A tryptophan near the C terminus of a DUF5082 domain-containing protein from Bacillaceae offered a broad aromatic surface to the nanobody modelled against it. All the structures and outcomes described here were computed, and none was checked in the lab.

The target sequence: MSDSDFLSNAFYIISNRSADIEQKIERLKEAKRDIEVEQDQAFIEIKQIEKPSLDLSWEGTEANKFDEDRREAYQVMKTKISNYDHYIYRIDWEISQLKLQQNTLDIASSIAYQADRLLDQGEEAVEAFGRKINELKGWLF

The starting nanobody: QLQLVESGGGLVQAGGSMRLSCAASRNIIDYNVGWHRQAPGKQRELVAKIYDELTAYADSVKGRFTISRDNTKNTVYLQMNSLKVEDTAVYYCAAKSAVTGLEYWGQGTQVTVSS

The predicted pose of the binder on its target:
Amino acid sequence: MSDSDFLSNAFYIISNRSADIEQKIERLKEAKRDIEVEQDQAFIEIKQIEKPSLDLSWEGTEANKFDEDRREAYQVMKTKISNYDHYIYRIDWEISQLKLQQNTLDIASSIAYQADRLLDQGEEAVEAFGRKINELKGWLF
Amino acid sequence: QLQLVESGGGLVQAGGSMRLSCAASRNIIDYNVGWHRQAPGKQRELVAKIYDELTAYADSVKGRFTISRDNTKNTVYLQMNSLKVEDTAVYYCAAKSAVTGLEYWGQGTQVTVSS
């Protein structure tokens, strides 16, 4: 593959990878928003569970069972909220790694444009063009 | 065969600085070299990479970490400043040949940041 052919191919690769990364980031942001909505609902539900609600005149086996069920529901909801935090952390981690890849592609694009300008300068710039292509190869791969 | 040996890890207090070294067994001028880290129970992540004079950083370390290379010593460095407890991890050096595409990894060096 000639250096000129490599450069043309590199523009294509950079464009496609950039678009794919942008799409993945947007899907992850959407998933995060959906989880945050579910988490907000869980917070609302846990506050209802916490409210003191027993009338002091309401005693005996039914009141005790109600309190036991409430405590169990509270623990289930606390676990659910903890799981949402874990998923949000993992999404944020993935987004940060995708942004690093995106920054890498932005740098590659800059190198590719520099190489393209050197290609237009012809014979005088042949060695500089070759060096830029080697930079691009090392950075992209 | 390229061999990579990391060094420079250890215990440091939050806010402190540390410099990691990745010594290569031969010339690495044609290699894309990255520093990765893995905290207990978490996925390994790339934090910085270098090829020639070009560098890229994860957002979590940008402005605090600096990757550099000394081709005369076949060594890549990671200068880590303003360290946080969250930076605690095993740090791995990885080099990928621009010529062959083959990738090589070091054994890792532990960095522990205490509060």

Residues are numbered sequentially along each chain, not by an antibody scheme. The tryptophan was the target's W139, and the nanobody's CDR2 residues K49, Y51, L54 and A56 gathered around it. Further along the largely helical site, the nanobody's framework lay against target residues Y89, W93, Q97 and L100. Each mutant was compared with the parent sequence, meaning the best design up to that point.

The first mutant combined K to T at position 49 in CDR2 with A to Y at position 98 in CDR3, and the pair was predicted to be harmful. K49 had rested on the target's W139, while A98 had only grazed its G138. The mutant could not be placed reliably, so either lost packing or added bulk might have been responsible.

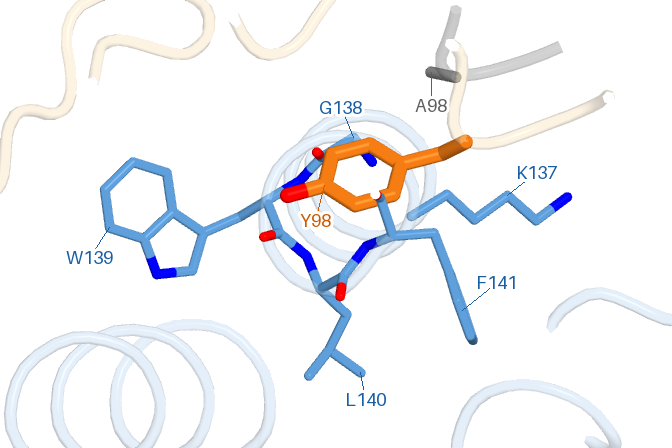
A to Y at position 98, laid onto the parent's pose near target residues K137 to F141, with the old side chain gray, the new one orange and the target blue. In every panel, a dashed line is a polar contact in that particular model; the description keeps to bonds found in a majority of the models.

D to N at position 52, in CDR2, was predicted to be highly advantageous. The aspartate had held a negative charge close to the target's E135, whereas asparagine, similar in shape but neutral, just brushed that glutamate. The gain probably came from relieving repulsion. This mutant became the parent sequence.

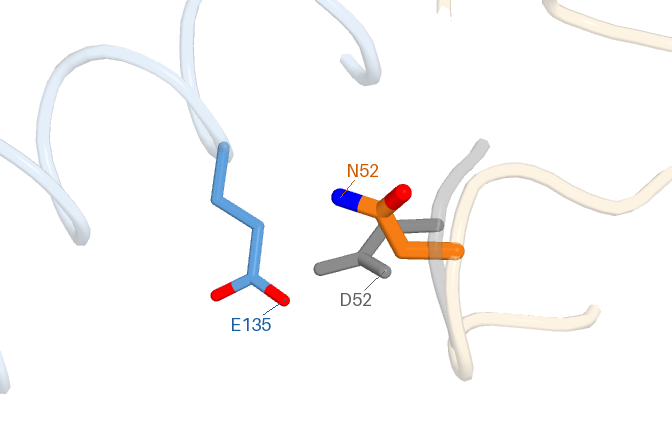
D to N at position 52, beside the target's E135.

Next door, Y to H at position 51 was predicted to be severely damaging. The tyrosine had lain across the target's G138 and W139, and no dependable pose emerged with histidine. A smaller, more polar ring may be a poor cover for the flat patch that a glycine leaves open.

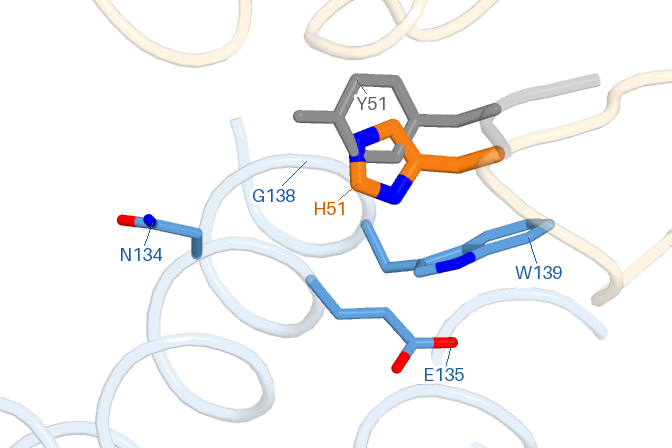
Y to H at position 51, with target residues N134, E135, G138 and W139.

Two CDR2 substitutions together, N to S at position 52 and L to H at position 54, were predicted to be helpful. Serine, like asparagine, made only light contact with the target's E135. L54 had leaned on target residues I111, E135 and W139; histidine kept I111 and W139, reached I107 and formed a hydrogen bond to E135. A ring that can both pack and hydrogen bond plausibly suited this mixed surface, although the serine may have shared the credit. Both substitutions entered the parent sequence.

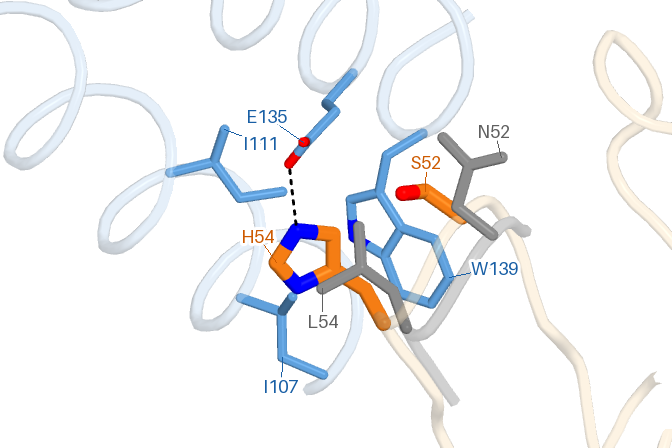
L to H at position 54 and N to S at position 52, with target residues I107, I111, E135 and W139.

Pairing I to V at position 29 in CDR1 with H to L at position 54 was predicted to be very harmful. Neither residue at position 29 had a stable contact with the target. Leucine retained the packing on the target's I107, I111 and W139 but could not hydrogen bond to E135, which bonded to the nanobody's S52 instead. A backbone hydrogen bond between framework R44 and the target's W93 also disappeared. The effects of the two substitutions could not be separated.

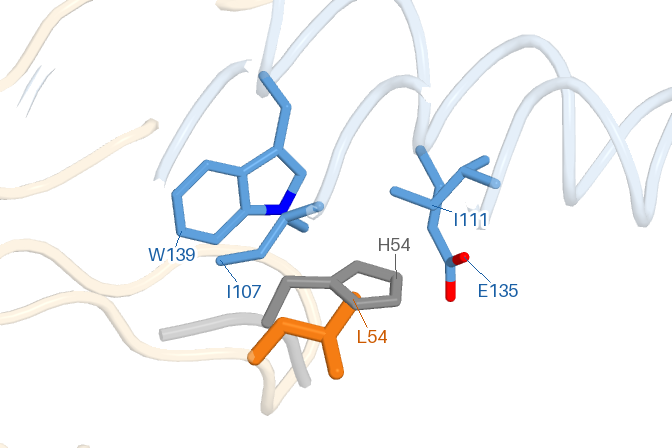
H to L at position 54, among target residues I107, I111, E135 and W139.

K to Y at position 49 with A to L at position 58, both in CDR2, was predicted to be strongly damaging. In the parent sequence, K49 lay against the target's W139 and A58 skimmed its L100. Both replacements were bulkier, so crowding was a possible cause, but there was no trustworthy complex in which to check.

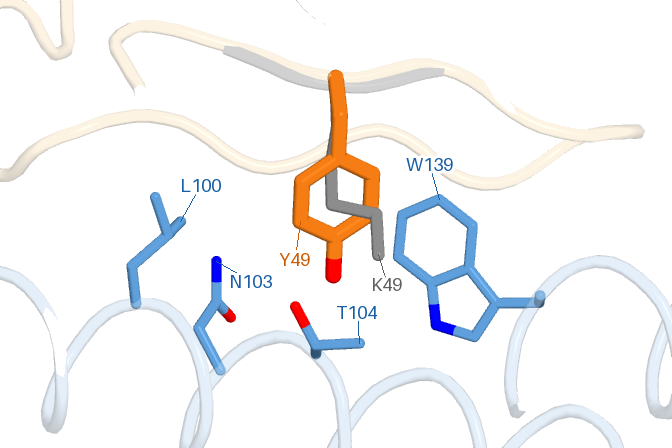
K to Y at position 49, laid onto the parent's pose beside target residues L100, N103, T104 and W139.

On its own, H to A at position 54 was predicted to be highly damaging. Alanine still met the target's W139 but gave up I107, I111 and the hydrogen bond to E135. Framework residues Q43 and R44 also lost their backbone hydrogen bonds to the target's Y89 and W93. Position 54 apparently needed a side chain long enough to span the tryptophan and the isoleucines.

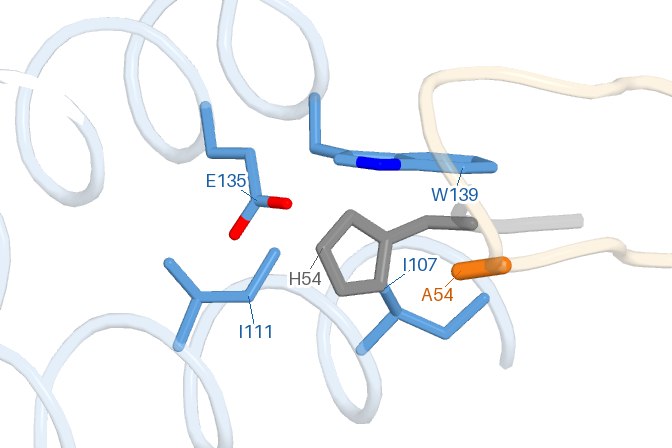
H to A at position 54, with target residues I107, I111, E135 and W139.

The substitution Y to A at position 51 was predicted to be very harmful. The tyrosine ring had covered target residues E135, G138 and W139, and with alanine the nanobody's placement became uncertain. A methyl group presumably could not replace so much packing surface.

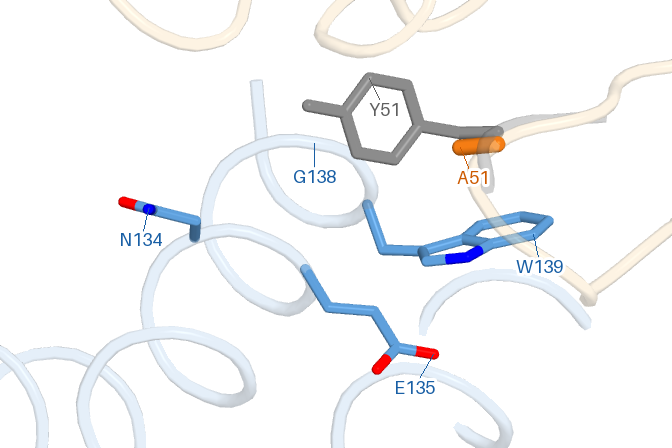
Y to A at position 51, facing target residues N134, E135, G138 and W139.

Another mutant carried N to D at position 32 in CDR1 and S to T at position 52, a combination predicted to be severely damaging. N32 had hydrogen bonded to the backbone of the target's G138, and S52 had lightly touched its E135. Aspartate lacks asparagine's hydrogen bond donor and adds a negative charge, while threonine adds a branch. Without a reliable structure, either could have been at fault.

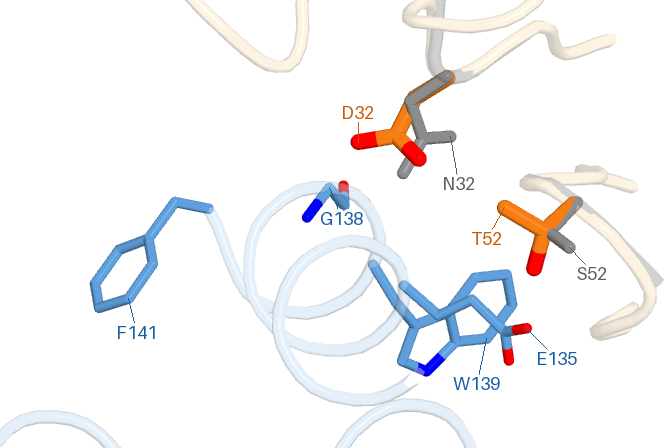
N to D at position 32 and S to T at position 52, laid onto the parent's pose near target residues E135, G138, W139 and F141.

A to F at position 56, in CDR2, was predicted to be strongly harmful. The alanine had sat directly against the target's W139, and the mutant had no convincing pose. Where a methyl group already reached the tryptophan, there was probably no room for a phenyl ring.

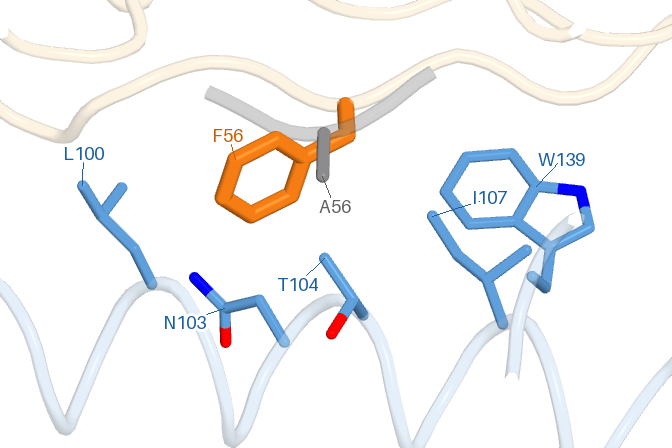
A to F at position 56, with target residues L100, N103, T104, I107 and W139.

Changing I to S at position 50 and T to I at position 55, both in CDR2, was predicted to be damaging. Before and after, both positions only grazed the target's W139, with position 55 also brushing I107. Elsewhere, the nanobody's Y51 gained a backbone hydrogen bond to W139, its S52 a hydrogen bond to E135 and its E53 a salt bridge with K132. Meanwhile, framework Q43 and R44 lost their backbone hydrogen bonds to the target's Y89 and W93. Those losses may have outweighed the gains, though the contacts did not single out either substitution.

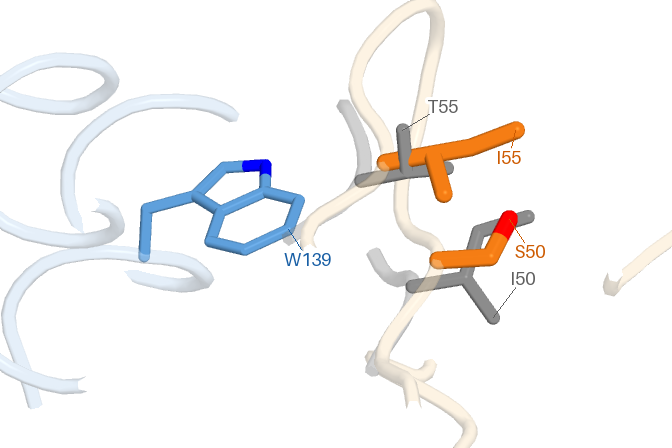
T to I at position 55 and I to S at position 50, near the target's W139.

With A to Y at position 58, the effect was predicted to be very damaging. Alanine had scarcely reached the target's L100, and the tyrosine mutant could not be positioned with confidence. A light contact, it seemed, did not imply enough space for a large ring.

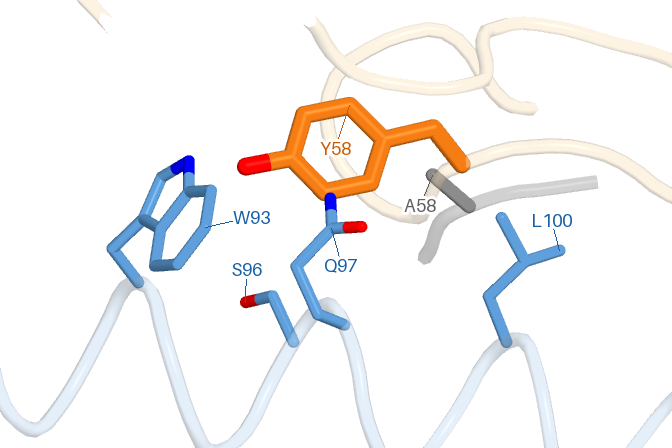
A to Y at position 58, with target residues W93, S96, Q97 and L100.

Y to V at position 51 was predicted to be highly harmful. The nanobody shifted, and valine met the target's F11 and S15, whereas tyrosine had covered E135, G138 and W139. Framework Q43 and R44 lost contacts with target residues Y89, R90 and W93. A short hydrophobic side chain was apparently not enough to hold the original arrangement.

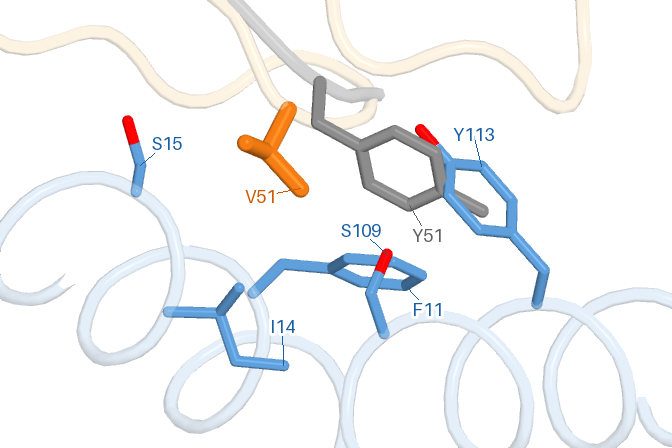
Y to V at position 51, with the parent laid onto the mutant's pose near target residues F11, I14, S15, S109 and Y113.

Substituting A to W at position 56 was predicted to be severely harmful. Alanine's close fit against the target's W139 gave way to a complex that could not be modelled reliably. Together with the phenylalanine result, this suggested a tight limit on size.

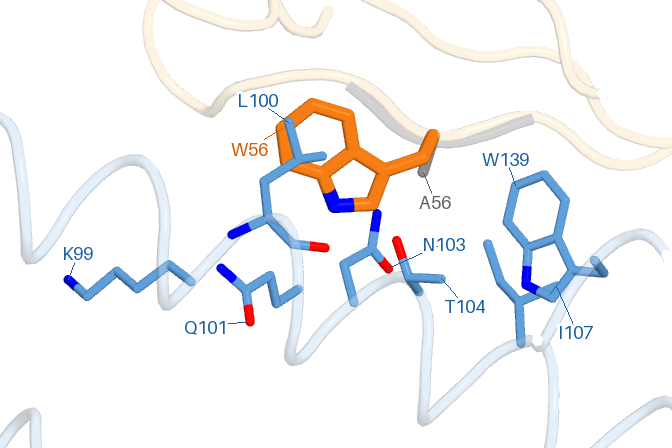
A to W at position 56, laid onto the parent's pose among target residues including L100, N103, I107 and W139.

In CDR2, Y to N at position 57 was predicted to be strongly damaging. Both side chains made only glancing contact with the target's L100 and N103, so the contacts did not explain the result. The tyrosine may have supported the nanobody's own structure.

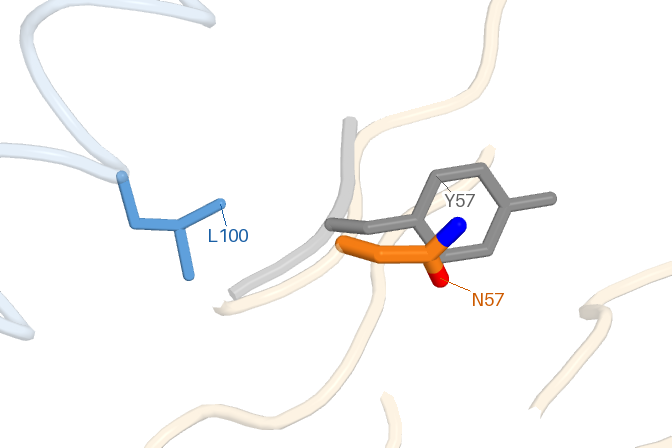
Y to N at position 57, beside the target's L100.

Y to F at position 51 was predicted to be advantageous. Phenylalanine kept the packing on target residues E135, G138 and W139 without the hydroxyl. Nearby, the nanobody's S52 took over from H54 in hydrogen bonding to E135, and its E53 formed a salt bridge with the target's K132. Given how histidine, alanine and valine had fared, the six-membered aromatic ring seemed to be what mattered. This substitution was kept.

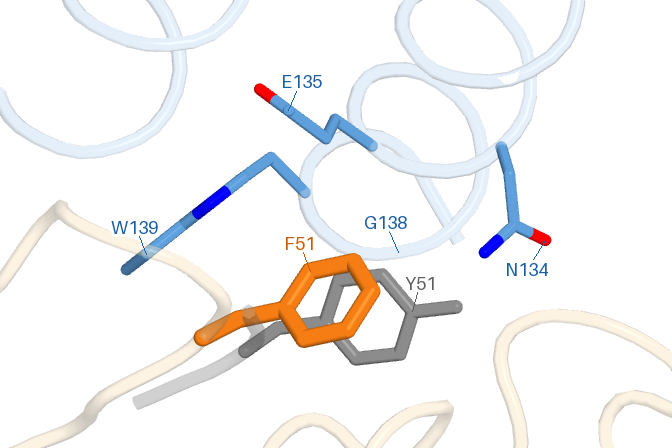
Y to F at position 51, with target residues N134, E135, G138 and W139.

The best design overall thus carried Y to F at position 51, D to S at position 52 and L to H at position 54. Together these were predicted to be highly advantageous relative to the start, and the interface was modelled with confidence.

The final sequence: QLQLVESGGGLVQAGGSMRLSCAASRNIIDYNVGWHRQAPGKQRELVAKIFSEHTAYADSVKGRFTISRDNTKNTVYLQMNSLKVEDTAVYYCAAKSAVTGLEYWGQGTQVTVSS

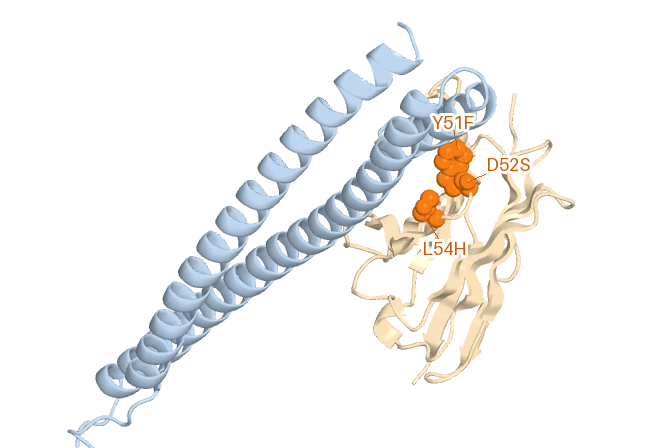
The whole final complex, with the target pale blue, the nanobody pale orange and the side chains that differ from the start as orange spheres.

The predictions favored a binder that fitted closely around the target's W139. That meant a phenyl ring at position 51 over G138, a small neutral polar residue at position 52 beside E135, a histidine at position 54 reaching I107 and I111, and an alanine at position 56. Tyrosine was preferred to asparagine at position 57, for reasons the contacts left open.

Around this core, the best design kept K49 against the tryptophan, while its D30, N32, E53 and K96 made polar contacts with the target's N134, G138, K132 and F141, respectively. Framework residues K42, Q43, R44 and L46 held the target's helix from Y89 to L100. The predictions argued against a negative charge at position 52, smaller side chains at positions 51 and 54, and bulky rings at positions 56 and 58.